Designing a minibinder against an archaeal Nmd3 domain

The target was an Nmd3 N-terminal domain-containing protein from a Candidatus Woesearchaeota archaeon. Its site combined helices rich in aromatic and aliphatic side chains with short strands and loops bearing lysines and histidines.

Target sequence: MNPTDSKKDHKLALCPKCNAWINYTPISGIHLSALTRKFGLSTTYFNKCHKCAYMPTHKELEQGHKIIEHAYHTLEGKKITSDFKVYNDKYLAIYQKLQAKEISQIVFDKYEKIFKEEFKELCKRQEEFNGKMVFK

Starting binder, 94 residues: MSRNSEYMPLTREALEYMQVEEKAEERIDKAVLTDLEELSKEELEELLRQFEELEKQLEEKMAKLDPNIKGYLGGYYEEQVEIMIQILRIILSQ

Modelled complex:
């Protein structure tokens, strides 16, 4: 594909004010950034915290990303993401069968009910793990 | 699939949001490579309608997301769609 493979540019960062996670773009969107400058618009909207509305600086975003990255490079963090991958692969497989009409909504709902218990456990583990991360 | 899905378990609502997000990404990618100022008024108006519909869909799907996963998904393409809408309106106003 083209210079617009923006999935490579997405990062997550800890908000310096409230520790919520921010989905941000560190440098990407060169074409969109050029357009915004051409028309006198700001690109800082990309970085606003959804929870508290704080607009971190680029330096704060890189630090907040580094905190998340370091935590998830530990053995515990890698175990969590590995378990998410196992769960997500199973969920995607069933979801794709529903989209292809290979299974009915009734069958999908039965699987989704089972997956919801696993989802709750994964979210609980992640909340406990993520709660250890604080912007410094 | 988005890199951010590595940090969260999936739900139907998250997958539905990500499908609209992928559509938004494709349209943003095409628009930034387009010479927007050379488009006809009718082409610009149609493009604007498309982005306005995407904005509505992103907002509606975001509202359905589990609070535990909103931060992993939200904000990025919603803001890009908003900015593209502003750009298109500026061009149309000229």
């Amino acid at each position: 594909m083209n210079p617009t493979d923006s999935k490579k540019d997405h990062k997550l960062a800890l908000c310096p004010k409230c520790n919520a996670w921010i989905n941000y773009t560190p440098i990407s969107g060169i074409h969109l950034s050029a357009l915004t400058r051409k028309f006198g618009l700001s690109t800082t909207y990309f970085n606003k915290c959804h929870k508290c509305a704080y607009m971190p600086t680029h330096k704060e975003l890189e630090q907040g990303h580094k905190i998340i990255e370091h935590a998830y490079h530990t053995l515990e963090g890698k175990k969590i993401t590995s378990d998410f991958k196992v769960y997500n692969d199973k969920y995607l497989a069933i979801y794709q069968k529903l989209q292809a009409k290979e299974i009915s909504q009734i069958v999908f709902d039965k699987y989704e009910k089972i997956f919801k218990e696993e989802f709750k456990e994964l979210c609980k583990r992640q909340e406990e793990f993520n709660g250890k991360m604080v912007f410094k | 699939m988005s890199r951010n899905s590595e940090y969260m378990p999936l739900t139907r609502e998250a997958l539905e949001y990500m499908q609209v997000e992928e559509k938004a990404e494709e349209r943003i990618d095409k628009a930034v490579l387009t010479d927007l100022e050379e488009l006809s008024k009718e082409e610009l108006e149609e493009l604007l309608r498309q982005f306005e519909e995407l904005e509505k869909q992103l907002e509606e799907k975001m509202a359905k997301l589990d609070p535990n996963i909103k931060g992993y998904l939200g904000g990025y393409y919603e803001e890009q769609v908003e900015i593209m809408i502003q750009i298109l309106r500026i061009i149309l106003s000229q």

All structures and binding effects described here were computed, and none was measured.

At the start, the binder's N-terminal loop and first helix lay against the target's Tyr87, Asn88, Tyr91, Tyr95 and Phe119. Its third helix met the target's Trp21 and Asn23, and its fourth ran along the target's Phe46, Leu32, Leu35 and Phe39. Each variant was built on, and compared with, the best binder so far, called the working design. Mutations always refer to the binder.

The first variant combined p.Leu33Lys, p.Asn68Glu and p.Gly71Tyr, and it ranked about level with the start. Position 33 lost its packing on the target's His31, while in the third helix Glu68 packed on the target's Cys123 and Tyr71 on its His50. Binder Tyr72 also lost a hydrogen bond to target Gln126. Gains and losses may have cancelled, and the mutations were not kept.

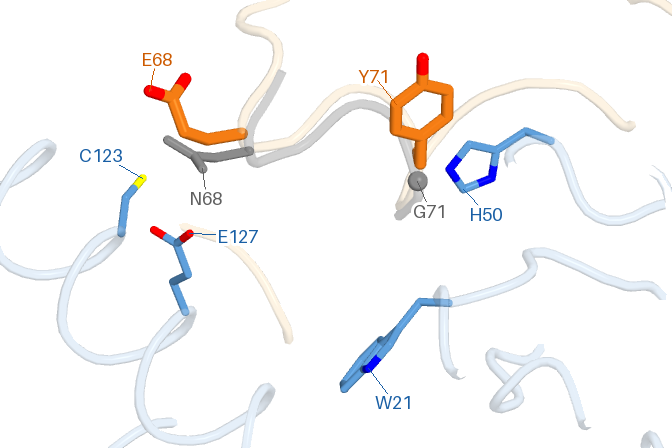
Mutations p.Gly71Tyr and p.Asn68Glu near target Trp21, His50, Cys123 and Glu127, with old side chains gray, new ones orange and target residues blue. Only one of the repeated predictions is pictured each time, with dashes for its possible hydrogen bonds; the text goes by what most predictions agree on, which may be fewer bonds.

With p.Glu6Lys, p.Gln80Glu and p.Glu82Ala, the modelled interaction got stronger. In the fourth helix, Gln80 had packed on the target's Leu32 and Phe46; Glu80 kept Leu32 and formed a salt bridge with target Lys8, on which binder Tyr76 now also packed. Position 6 still only grazed the target, and position 82 had no lasting contact. The charge pair was a plausible contributor, but its effect was not isolated. All three mutations entered the working design.

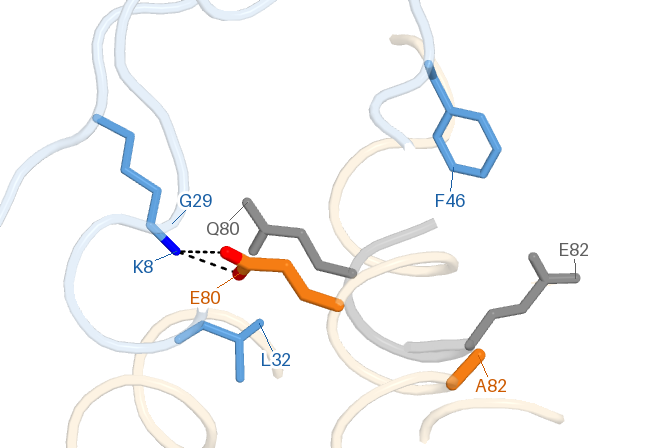
Mutations p.Gln80Glu and p.Glu82Ala, with target Lys8, Gly29, Leu32 and Phe46.

The mutation p.Gly75Trp lowered predicted affinity and was discarded. Gly75, in the fourth helix, had made no regular contact. Tryptophan reached the target's His50, but binder Tyr76 came away from target Lys8. The bulky indole may have displaced its neighbors, costing more than its own contact was worth.

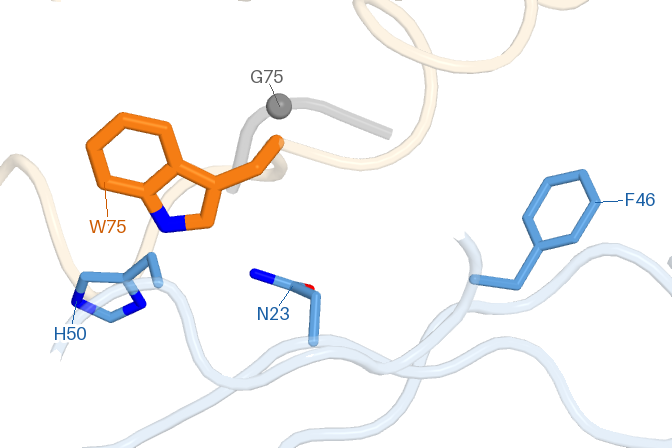
Mutation p.Gly75Trp, with target Asn23, Phe46 and His50.

Together, p.Leu73Tyr, p.Glu78Asp and p.Glu79Leu were computed to be unfavorable. The backbone of Leu73 had hydrogen-bonded to the target's Asn23, which Tyr73 hardly reached, and binder Asn4 lost its bond to the same residue. Leu79 still packed on target Phe46 but lacked the glutamate's hydrogen bond to that backbone and its contact with target Tyr45. Position 78 stayed off the interface. Disruption around Asn23 was one possible cause, and the set was dropped.

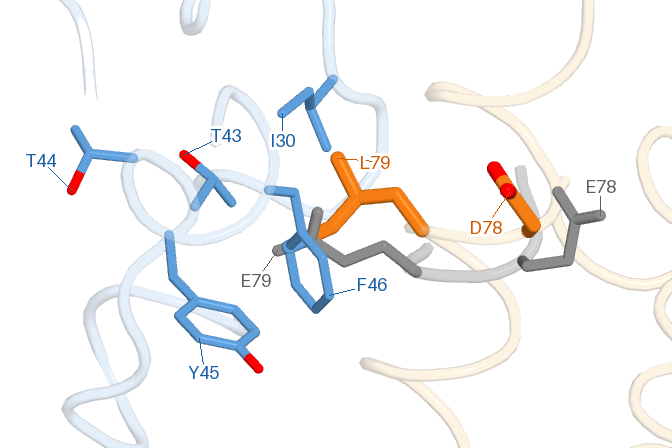
Mutations p.Glu79Leu and p.Glu78Asp, with target Ile30, Thr43, Thr44, Tyr45 and Phe46.

At the N-terminus, p.Met1Arg left the ranking essentially unchanged and was not adopted. Methionine had packed on the target's Leu92, whereas arginine found no stable partner. That terminal hydrophobic contact apparently mattered little.

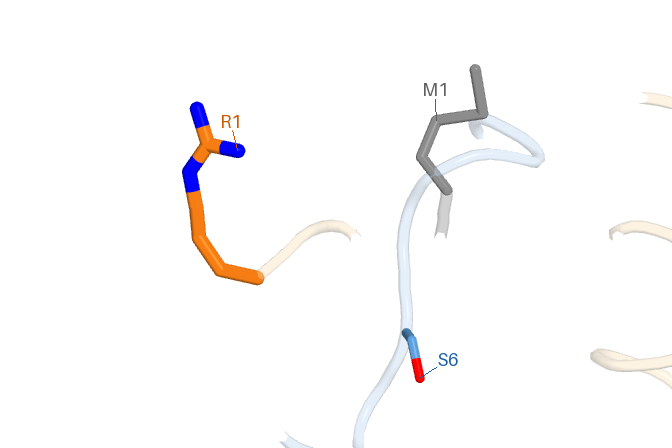
Mutation p.Met1Arg near target Ser6, with the old binder laid onto the new pose.

The variant p.Tyr72Ile ranked better and became the working design. In the third helix, tyrosine had packed on the target's Leu12, Trp21 and Gln126 and hydrogen-bonded to its Gln126 and Asn130. Isoleucine kept only Trp21. Binder Ile87 gained packing on target Leu41, but binder Pro9, Leu10 and Leu15 each gave up some contact. The contacts did not explain the gain, although a compact hydrophobic side chain may have seated more easily against the tryptophan ring.

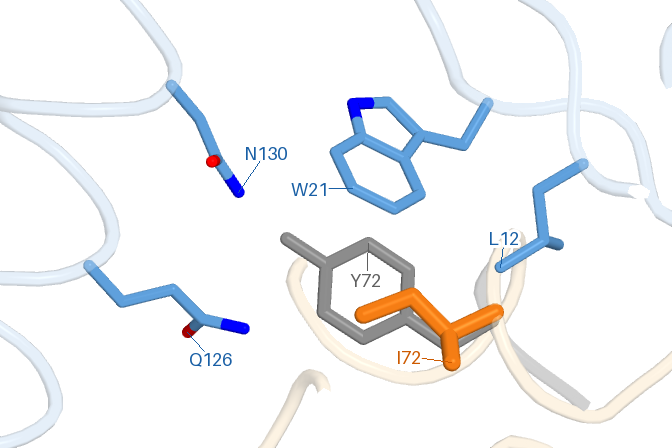
Mutation p.Tyr72Ile, with target Leu12, Trp21, Gln126 and Asn130.

Pairing p.Asn68Gln with p.Glu79His made no appreciable difference to predicted affinity. Position 68 remained at the fringe near target Gln126, and His79 packed on target Tyr45 and Phe46 just as glutamate had. Neither mutation was retained.

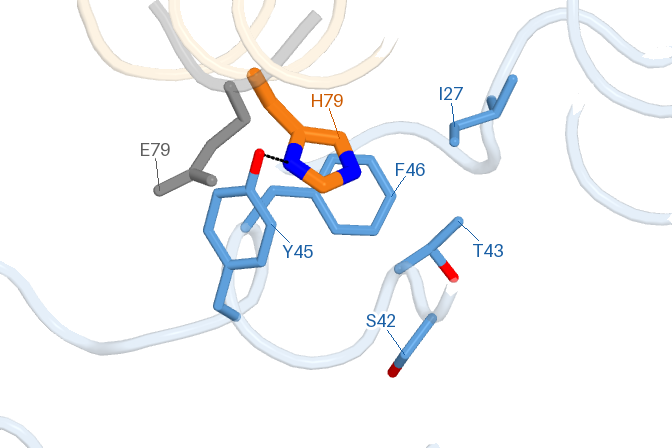
Mutation p.Glu79His, with target Ile27, Ser42, Thr43, Tyr45 and Phe46.

The combination of p.Glu79Asn and p.Glu80Gln was computed to be neutral and was set aside. Asn79 kept target Phe46 but lost Tyr45. By this stage, Glu80 had been hydrogen-bonding to target His31 instead of pairing with Lys8, and restoring glutamine left only packing on target Leu32. This tolerance cautioned against crediting the earlier gain to the charge at position 80 alone.

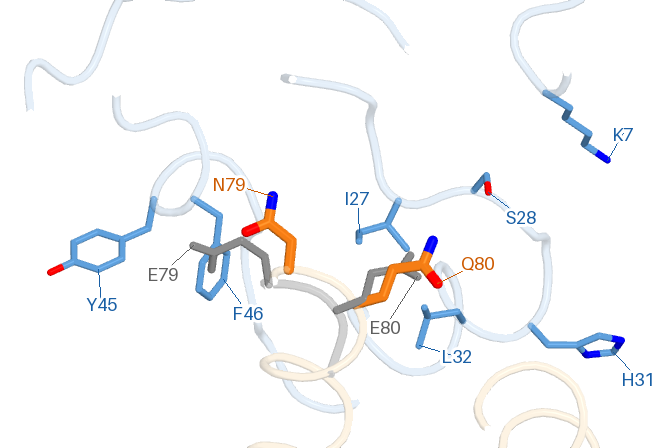
Mutations p.Glu80Gln and p.Glu79Asn, with target Lys7, Ile27, Ser28, His31, Leu32, Tyr45 and Phe46.

After p.Leu33Arg, the modelled interaction was about as strong as before. This first-helix leucine had by now drifted out of contact, and arginine made none either, so leucine stayed.

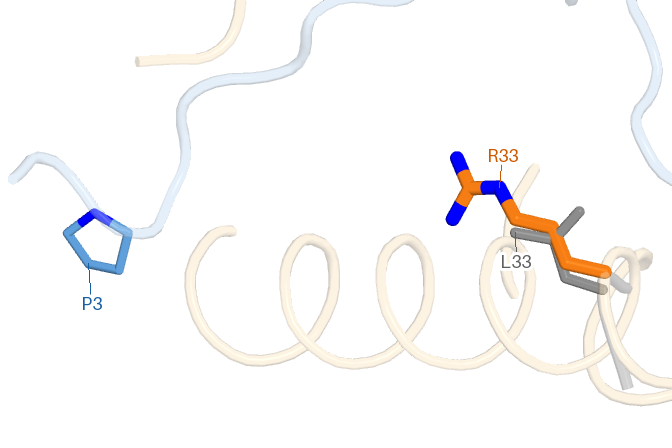
Mutation p.Leu33Arg, with target Pro3.

A variant carrying p.Glu37His and p.Tyr77Arg ranked alongside the working design, which stood. In the loop after the first helix, His37 preserved packing on target Phe39 but gave up the glutamate's salt bridge with target Lys38. Arg77 exchanged the tyrosine's packing on target Lys7 and His10 for a hydrogen bond to His10. Either these contacts were individually modest or the changes offset each other.

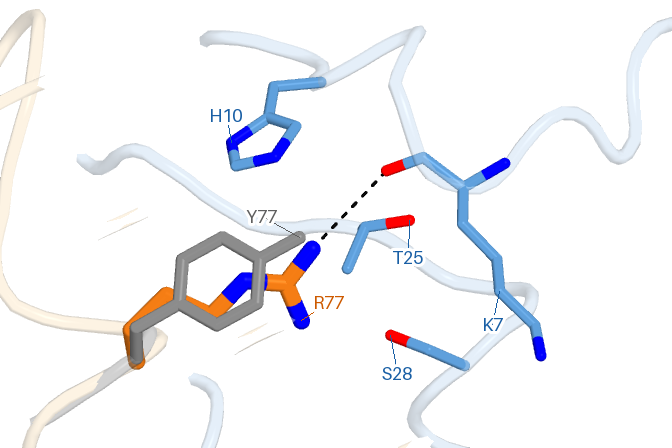
Mutation p.Tyr77Arg, with target Lys7, His10, Thr25 and Ser28.

On its own, p.Glu79His left predicted affinity about where it was. Histidine maintained the packing on target Tyr45 and Phe46 and added a hydrogen bond to the Tyr45 backbone. An exposed hydrogen bond often just replaces one to water, which may be why it brought no benefit. Glutamate remained.

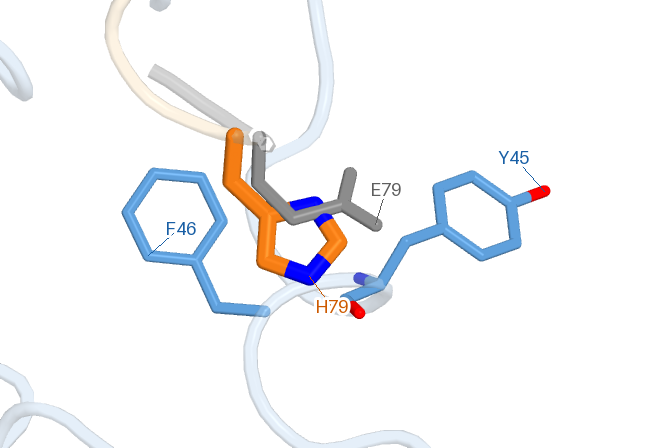
Mutation p.Glu79His, with target Tyr45 and Phe46.

The fourth-helix mutations p.Tyr77Leu, p.Glu79Thr and p.Ile83Val had little net effect on the ranking and were not carried forward. Leu77 lost the tyrosine's contacts with target Lys7 and His10. Thr79 still met target Tyr45 and Phe46, while Val83 kept the isoleucine's contacts with target Leu32, Thr36 and Phe46 and added Tyr45. Smaller side chains seemed able to cover this patch.

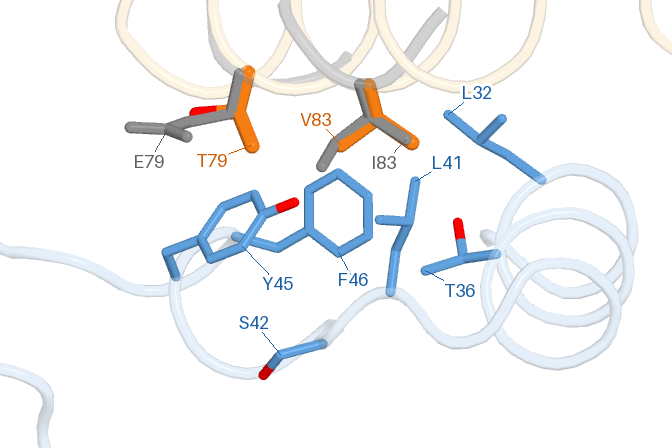
Mutations p.Ile83Val and p.Glu79Thr, with target Leu32, Thr36, Leu41, Ser42, Tyr45 and Phe46.

Introducing p.Pro67Asp and p.Gly75Asp raised predicted affinity, and both joined the working design. Pro67 had made no regular contact, but Asp67 hydrogen-bonded through its backbone to target His50. Replacing proline frees a backbone NH and relaxes the local geometry, either of which could have helped. Asp75 stayed out of contact, which suggested that the trouble with tryptophan had been its bulk rather than the loss of glycine. Elsewhere, binder Glu25 formed a salt bridge with target Lys8, and binder Leu15 and Gln19 gained packing on target Leu92 and Tyr95, respectively, while binder Glu80 and Ile83 left target Phe46. Neither aspartate was tested alone.

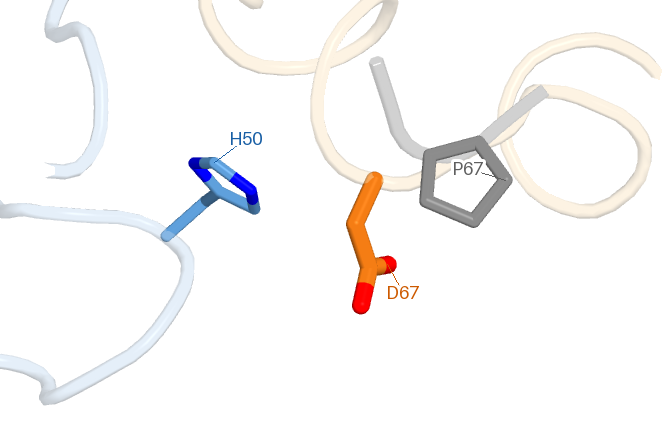
Mutation p.Pro67Asp, with target His50.

On this background, p.Asn68Gln with p.Glu79His again ranked about the same and was passed over. Asn68 had acquired a hydrogen bond to target Gln126, which the longer glutamine lost. His79 added target Phe46 to its contact with Tyr45, and binder Glu80 and Ile83 returned to Phe46, possibly compensating.

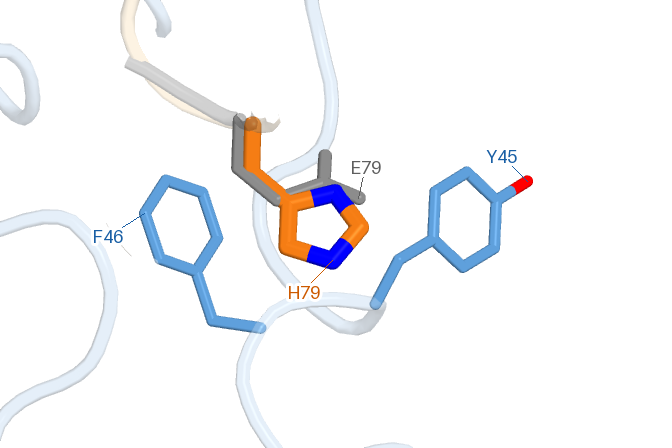
Mutation p.Glu79His, beside target Tyr45 and Phe46.

In the first helix, p.Gln19Glu was computed to be neutral, so glutamine was retained. Both residues packed on and hydrogen-bonded to target Tyr95, as suits side chains of similar shape that can each accept a bond from a phenolic hydroxyl. The salt bridge between binder Glu25 and target Lys8 disappeared without evident cost.

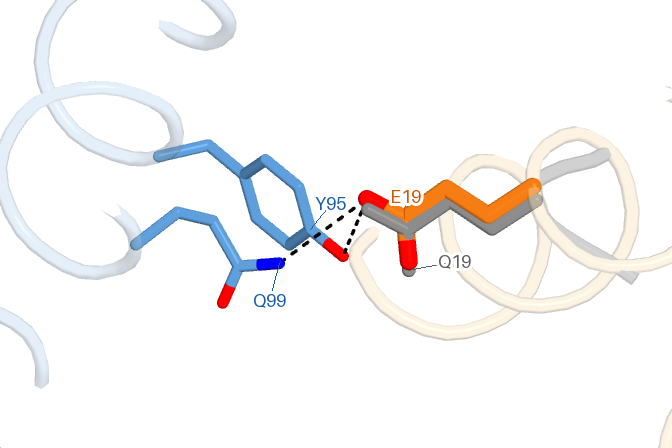
Mutation p.Gln19Glu, with target Tyr95 and Gln99.

With p.Leu10Tyr, p.Val32Phe and p.Met84Phe, the modelled interaction held roughly steady. Tyr10 kept the leucine's backbone bond to target Asn88 and extended its packing to target Tyr91 and Leu92. Binder Phe32 packed on target His31 and Leu32, and binder Phe84 on target Leu35, where the old residues had only brushed the surface. However, hydrogen bonds from binder Ser5 to target Asn88 and from binder Asp29 to target His31 were lost, as was the Lys8 salt bridge. The rings may have traded polar contacts for packing, and they were not kept.

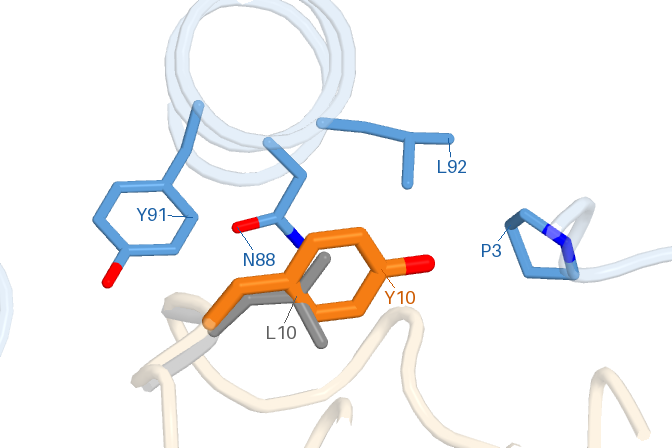
Mutation p.Leu10Tyr, with target Pro3, Asn88, Tyr91 and Leu92.

Predicted affinity was much the same after p.Ile69Ala, which was not adopted. Neither side chain at this third-helix position engaged the target. Binder Glu25 lost its salt bridge to target Lys8 while binder Asp29 formed one with target Lys7, suggesting that these charge pairs were interchangeable.

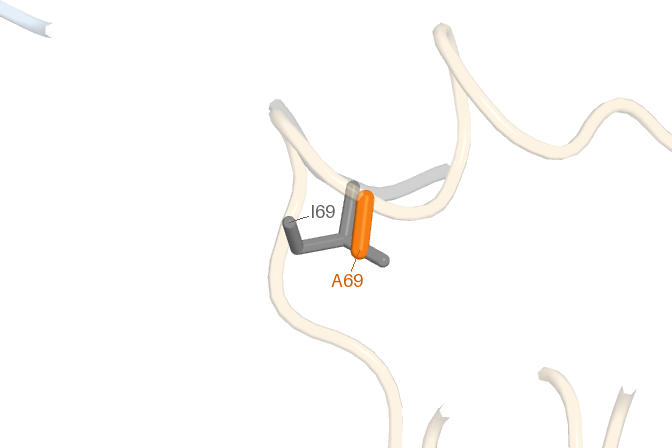
Mutation p.Ile69Ala, with no target residue close enough to be drawn.

Combining p.Leu33Arg and p.Glu79His produced no real change in rank, and the working design stood. Position 33 remained out of contact, and position 79 shifted from target Tyr45 to Phe46. Binder Glu80 gained a hydrogen bond to target His31 as binder Glu25 lost its pairing with target Lys8, another apparently even exchange.

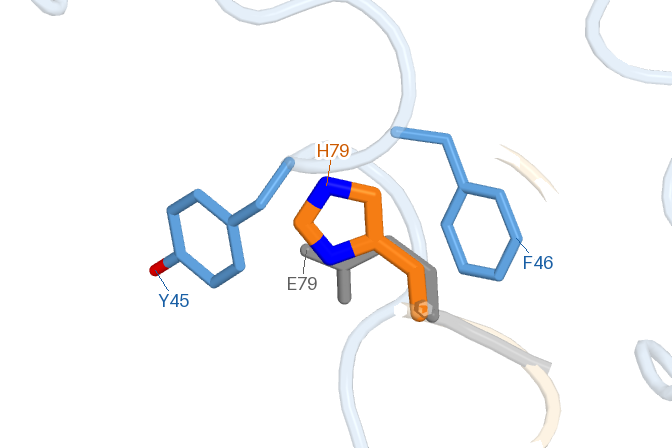
Mutation p.Glu79His, next to target Tyr45 and Phe46.

The best design overall carried p.Glu6Lys, p.Pro67Asp, p.Tyr72Ile, p.Gly75Asp, p.Gln80Glu and p.Glu82Ala. It ranked far better than the start, and its interface was predicted with confidence.

Final binder: MSRNSKYMPLTREALEYMQVEEKAEERIDKAVLTDLEELSKEELEELLRQFEELEKQLEEKMAKLDDNIKGILGDYYEEEVAIMIQILRIILSQ

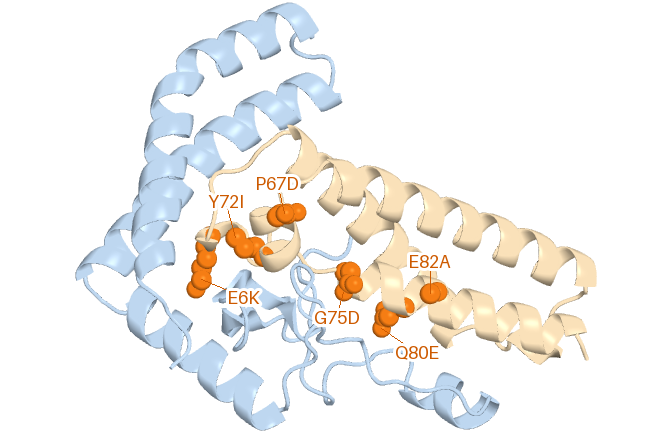
The final complex, with the target pale blue, the binder pale orange and side chains that differ from the start as orange spheres.

The predictions favored a binder that kept an extended N-terminal loop hydrogen-bonded through its backbone to target Asn88, with binder Tyr7 on target Leu12 and Trp21, and binder Pro9 among target Phe84, Tyr87, Phe119 and Leu122. The first helix supplied Arg12 for target Glu112, and hydrophobic Leu15 and a hydrogen-bond acceptor at 19 for target Tyr95. In the fourth helix, Tyr76 lay on the target's Lys8, His10, Thr25 and Tyr45, while aliphatic residues at 83, 87, 90 and 91 covered its Leu32, Leu35, Phe39 and Leu41. Most of these contacts persisted without being tested directly.

The clearest computed preference was for isoleucine over tyrosine at binder position 72, against target Trp21. The predictions also favored aspartates at 67 and 75 as a pair, Lys6, Glu80 and Ala82 as a group, and a binder backbone at 71 to 73 close enough to hydrogen-bond with target Asn23. Binder position 79 accepted several polar side chains, and 1, 33 and 69 tolerated the replacements tried. The predictions argued against tryptophan at 75 and the combination of Tyr73, Asp78 and Leu79, and they gave no reward for simply adding aromatic bulk.